Side-chain swaps in a minibinder against a Mut7-C RNAse domain-containing protein

The target was the Mut7-C RNAse domain-containing protein from Dehalococcoides, possibly a single domain of it.

Target sequence: MFAASESPRFLVDQNVGKLAVYLRMLGFDARRFGSGPDKQLVSEALNEGRIILTRDHLLAERRLVKKGSLKVTLFKTEVAEDQLRQLLSDIVFSSFICPFSRCIECNYPLYPVMKDTLSERVPPYVYQNQTEFKECHHCGRIFWKGSHWQAMQELLRRVGVDNNTSC

Starting binder sequence: MPILTLMIDEDDDGLIGLAKDEDGEVKGAEFLDTAQDYLEGYRLMLRIARERNMKPEIAEEDKEEILRMVRAAQQ

A model of the two together, with the target as the first chain:
Amino acid sequence: MFAASESPRFLVDQNVGKLAVYLRMLGFDARRFGSGPDKQLVSEALNEGRIILTRDHLLAERRLVKKGSLKVTLFKTEVAEDQLRQLLSDIVFSSFICPFSRCIECNYPLYPVMKDTLSERVPPYVYQNQTEFKECHHCGRIFWKGSHWQAMQELLRRVGVDNNTSC
Amino acid sequence: MPILTLMIDEDDDGLIGLAKDEDGEVKGAEFLDTAQDYLEGYRLMLRIARERNMKPEIAEEDKEEILRMVRAAQQ
């Protein structure tokens, strides 16, 4: 078994931005790189211990990658579902899936919140039909297992990943 | 003792300092782009290593080239 026991963390290049949303839905810490030269992207990844996700093959060919100091996953497809399938085919990543645990907007962890406190904070039809809610303490958004959750479950089925999530 | 390893980032591009823990795992990087030549980069790496109580070193594969360029810049 490798030494690391924690979920991988990602730095998502602008050319794969939709993948960041999928990864956050699956519970991964996936920070988007804003803008800047490649050296800035590399610097942030090294200093934060993040794996770069990109379609730029020049990043994957850097000396630091060849030496094993910088970790880069290169995608040749622009289709986010295919990118996710590629990434999750590796058990090192797929074993850390923990859906419904991270805010898709701001990348912070989600925390359970009692339904009884939410009658004025979510649409009535959601309040009536949902039983499990979580809150992002950074942005205040409330999340529930609605149609986005159902679409994500189907996505995982299509990419062939077992989503049994004891997290 | 943590290690600060000086190396060439890309062929002929510039110098980078890799911060490594005692087990040799990379924990960060210092891009030395403010240095105008290899002598400045080498001195900056040594200063950072001293300030952060790190063992400075030069990556073996780049050592001959870096030291040659540092010495040339001193002349």

All structures and outcomes below were computed rather than measured, and remain unverified predictions.

Trial 1. Swapping the binder's Asp37Asn and Glu61Lys together was predicted to be damaging relative to the starting design. Asp37 had no steady target contact, but Glu61, in the second helix, had formed a salt bridge with target Lys67. The variant could not be placed confidently. Repulsion between the lysines may have contributed, though neither swap was tested alone.

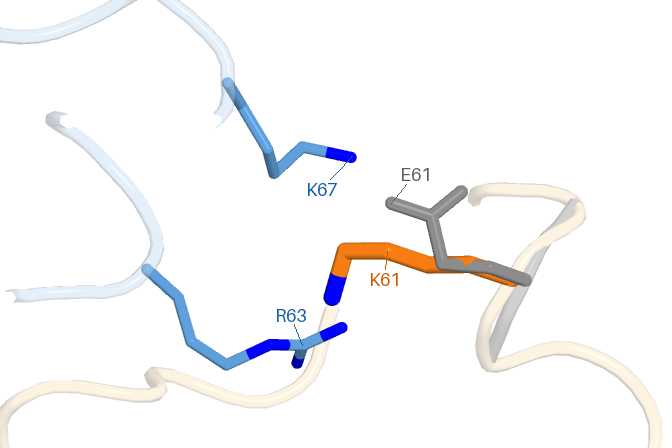
Glu61Lys near target Arg63 and Lys67, overlaid on the earlier pose, with the old side chain gray, the new one orange and target residues blue. In every panel, a dashed line is a polar contact in that particular model; the description keeps to bonds found in a majority of the models.

Trial 2. Ala29Ser, in the binder's third strand, came out far ahead in the prediction and became the running best. Serine kept alanine's packing against target Leu46 and backbone hydrogen bond to Asn47, and added a hydrogen bond to Asn47. The pose also shifted, so the gain could not be assigned to that bond. Binder Asp9 now paired with target Lys67, and binder Glu10 with target Arg63. Binder Met7 left target Leu64 and Lys67, and binder Ile8 lost its backbone bond to target Arg63.

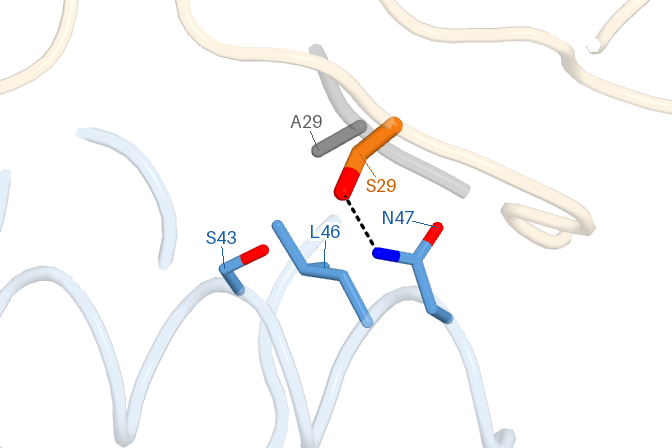
Ala29Ser beside target Ser43, Leu46 and Asn47.

Trial 3. Phe31Asp with Asp33Trp was expected to hurt greatly. Phe31, in the third strand, had rested against target Lys39, Val42 and Ser43, while the loop residue Asp33 paired with Lys39. No reliable pose emerged, plausibly because the swaps removed both an aromatic packing surface and a complementary charge.

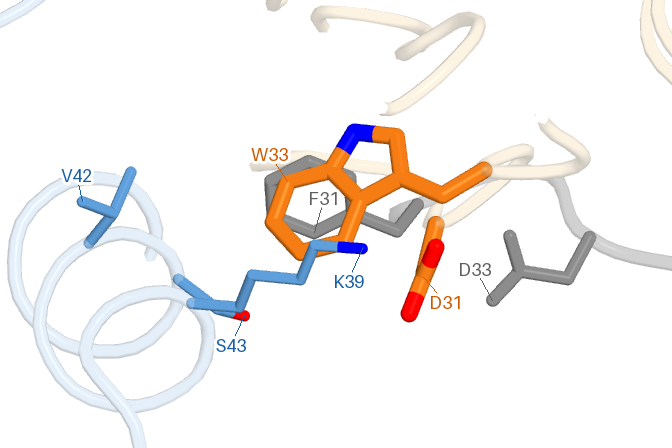
Phe31Asp and Asp33Trp with target Lys39, Val42 and Ser43.

Trial 4. With Lys27Ile, the binder was predicted to bind much more weakly. The third-strand lysine had only grazed target Asn47, yet the variant's placement became uncertain. The contacts did not explain so large an effect.

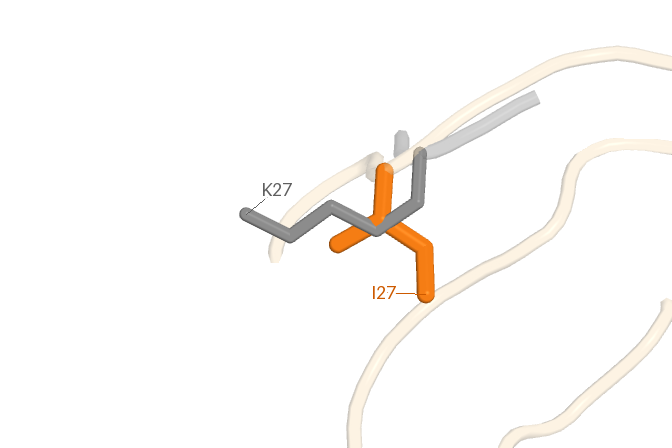
Lys27Ile, with no target residue close enough to draw.

Trial 5. The pair Glu10Arg and Ser29Thr fell far behind the running best in the prediction. Glu10, in the first strand, had formed a salt bridge with target Arg63, and Ser29 had fitted against target Leu46 and Asn47. The complex was no longer modelled with confidence. Charge reversal, threonine's extra methyl group or both could have been responsible.

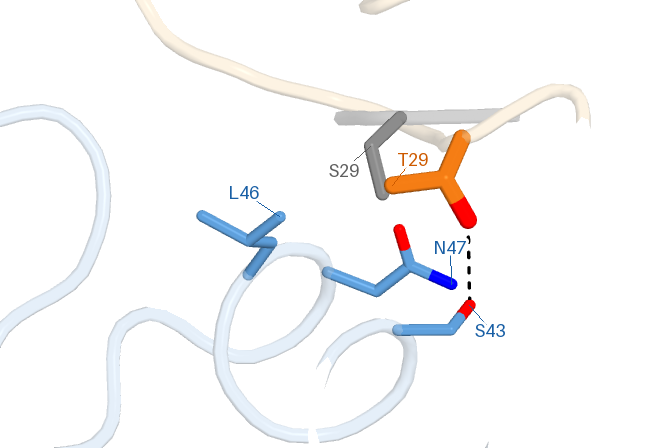
Ser29Thr beside target Ser43, Leu46 and Asn47.

Trial 6. Phe31Gln was predicted to be highly damaging. Where the ring had covered target Lys39, Val42 and Ser43, glutamine merely brushed Lys39. This single swap suggested that the patch needed a broad nonpolar surface, which a flexible amide could not supply.

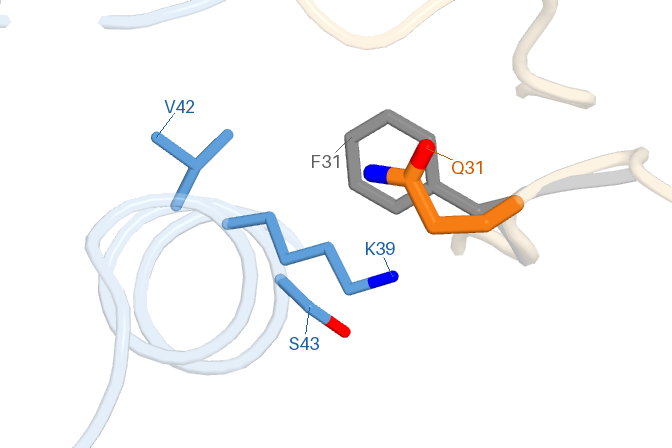
Phe31Gln with target Lys39, Val42 and Ser43.

Trial 7. Ser29Ile was expected to hurt severely. Serine had packed against target Leu46 and hydrogen-bonded to Asn47, whereas the isoleucine variant found no dependable pose. The bulky, branched side chain probably did not fit where the binder's backbone approached the target helix.

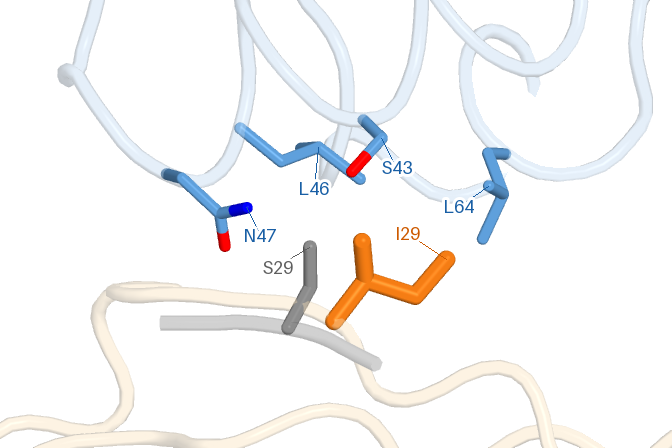
Ser29Ile among target Ser43, Leu46, Asn47 and Leu64.

Trial 8. The prediction put Lys20Gln far behind. From the second strand, lysine had donated a hydrogen bond to Ser69 in a target loop, and without it the binding mode was uncertain. Glutamine can also donate hydrogen bonds, so lysine's longer reach or its charge may have mattered.

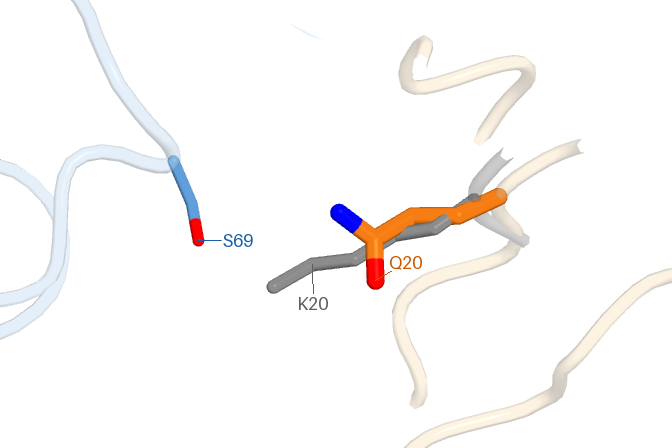
Lys20Gln near target Ser69.

Trial 9. A binder carrying Asp9Asn and Asp13Ser was predicted to bind far more weakly. Asp9, in the first strand, had paired with target Lys67, but asparagine only skimmed target Leu64. Asp13, in the following loop, had packed against target Lys39 and paired with Arg62, but serine held no steady contact. Binder Glu10 and Asp11 also lost their salt bridges to target Arg63 and Arg62, respectively, and Asp11 exchanged packing on target Leu64 for packing on Arg62. Binder Met7 and Ile8 regained contact with target Lys67 and Arg63, which apparently did not compensate for the disrupted charge network.

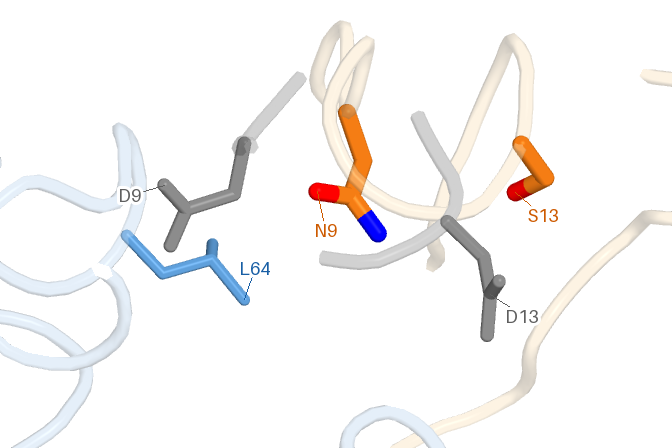
Asp9Asn and Asp13Ser with target Leu64, the old binder overlaid on the new pose.

Trial 10. Asp9Lys alone came out far behind in the prediction. The packing and salt bridge with target Lys67 gave way to a glancing contact with target Leu64. This supported a need for negative charge at position 9, facing a basic part of the target.

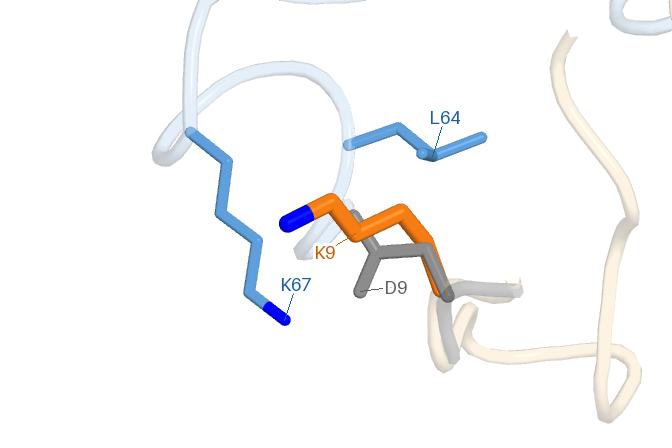
Asp9Lys near target Leu64 and Lys67.

Trial 11. Ala35Asp with Ala72Lys was predicted to be advantageous, and the variant became the running best. These positions, in the binder's first and second helices, had no steady target contact before or after. The contacts therefore offered no explanation, and neither swap could be credited individually.

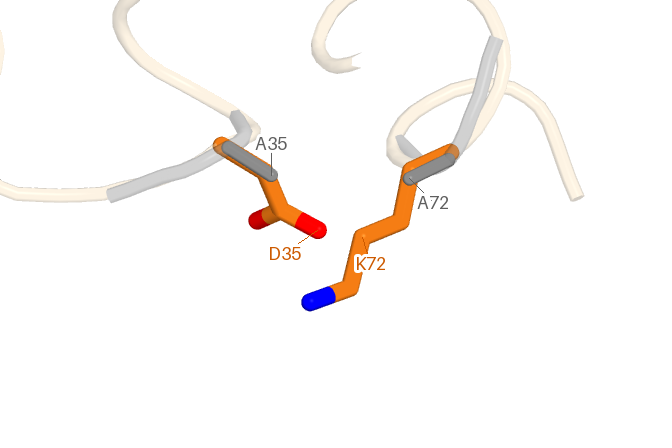
Ala35Asp and Ala72Lys, with no target residue close enough to draw.

Trial 12. Val26Tyr was expected to hurt badly. The loop valine had nestled against target Leu46 and Ser69, and no convincing pose was found with tyrosine. The site seemed suited to a compact nonpolar group, with too little room for an aromatic ring.

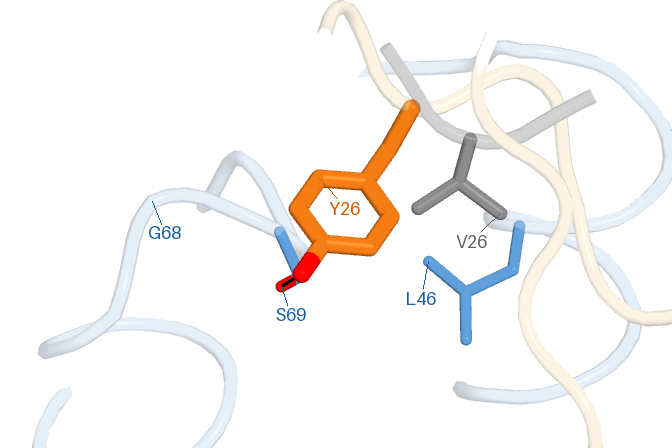
Val26Tyr beside target Leu46, Gly68 and Ser69.

Trial 13. Together, Asp12Ser and Asp13Asn were predicted to be very damaging. Asp12 had lain against target Arg62 and hydrogen-bonded to the backbone of Arg63, while Asp13 had contacted target Lys39 and paired with Arg62. The variant had no well-defined placement. Neutralizing this loop probably reduced its attraction to the basic patch, though the swaps' separate effects were unknown.

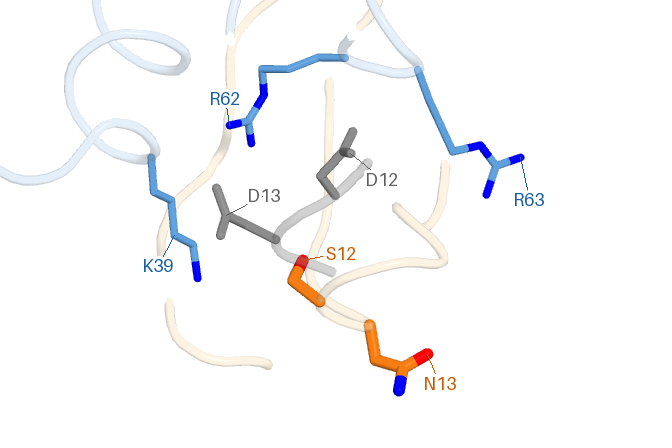
Asp12Ser and Asp13Asn with target Lys39, Arg62 and Arg63, overlaid on the earlier pose.

Trial 14. Ser29Ala was predicted to bind more tightly and became the running best, with Asp35 and Lys72 retained. Alanine gave up serine's extra hydrogen bond to target Asn47 but kept the backbone bond and the packing against target Leu46. The hydroxyl was thus dispensable in this background, and small size appeared to matter more. The contacts did not show why the preference of trial 2 had reversed.

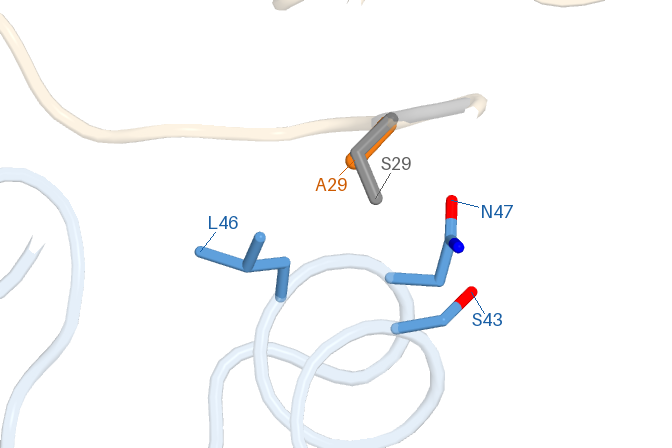
Ser29Ala beside target Ser43, Leu46 and Asn47.

Trial 15. For Ala29Arg, the predicted damage was large. Alanine had sat against target Leu46 with its backbone bonded to Asn47, but the arginine variant could not be positioned reliably. As with isoleucine, crowding was a likely cause.

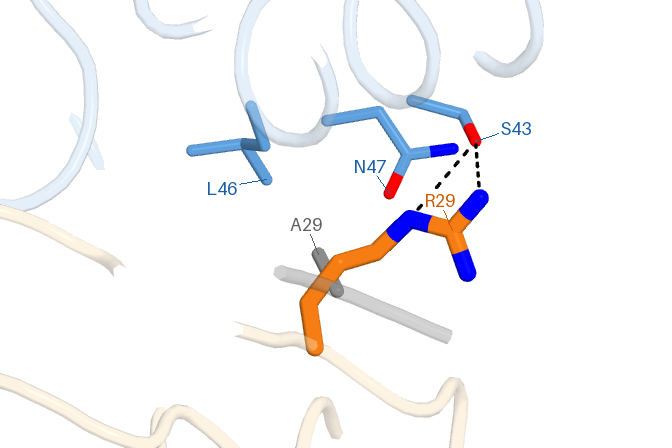
Ala29Arg beside target Ser43, Leu46 and Asn47.

Trial 16. Glu25Asp was predicted to be tolerated, finishing about level with the running best, and was not carried forward. The loop glutamate had scarcely reached target Lys71, and the shorter aspartate made no steady contact. That marginal contact apparently contributed little.

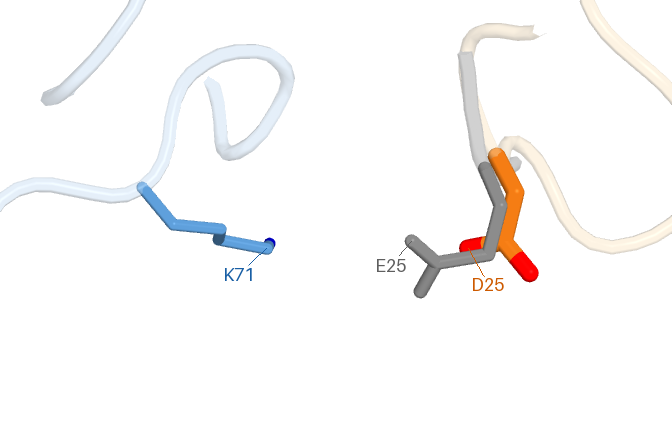
Glu25Asp near target Lys71.

Trial 17. Asp9Trp combined with Ala29Arg came out far behind in the prediction and gave no trustworthy pose. The swaps removed the acid paired with target Lys67 and enlarged the residue facing target Leu46 and Asn47. Ala29Arg had already been very damaging alone, so tryptophan's share could not be judged.

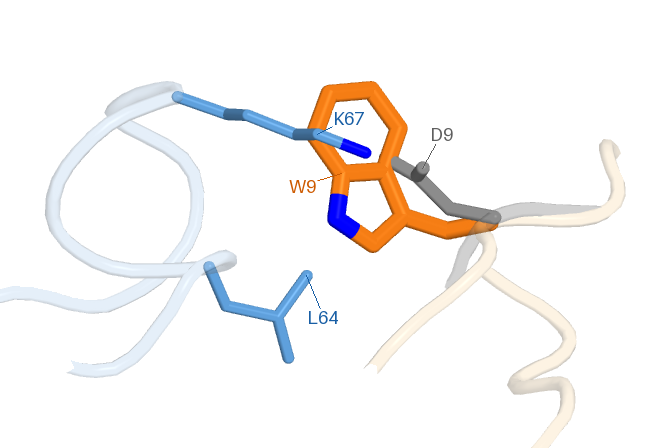
Asp9Trp near target Leu64 and Lys67, overlaid on the earlier pose.

The best design overall came from trial 14. It had a confidently modelled interface and was predicted to be far better than the start. It differed from the start only by Ala35Asp and Ala72Lys, neither in steady contact with the target, so direct contacts at the swapped positions did not account for the gain.

Final binder sequence: MPILTLMIDEDDDGLIGLAKDEDGEVKGAEFLDTDQDYLEGYRLMLRIARERNMKPEIAEEDKEEILRMVRKAQQ

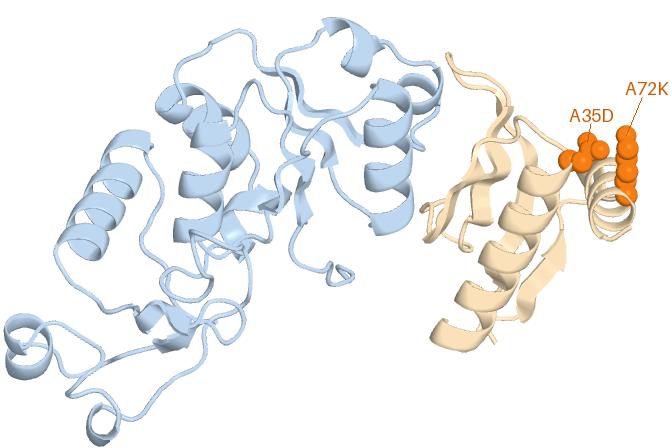
The final complex, with the target pale blue, the binder pale orange and side chains that differ from the start shown as orange spheres.

Against this target, the predictions favored an acidic stretch at binder positions 9 to 13. Asp9 paired with target Lys67, Glu10 with Arg63, and Asp11 and Asp13 with Arg62, while Asp12 bonded to the Arg63 backbone. Binder Asp33 added a salt bridge to target Lys39. Among these acids, only Asp9 was swapped in isolation.

Beside this charged network, the predictions favored aromatic Phe31 over target Lys39, Val42 and Ser43, compact Val26 against Leu46 and Ser69, and Lys20 reaching Ser69. Binder Ile16, never varied, packed against target Leu64. Position 29 suited alanine or serine, with its backbone bonded to target Asn47. The changes to avoid were neutralizing or reversing the acidic stretch, adding bulk at 26 or 29, making 31 polar, and replacing Lys20 with glutamine or Lys27 with isoleucine.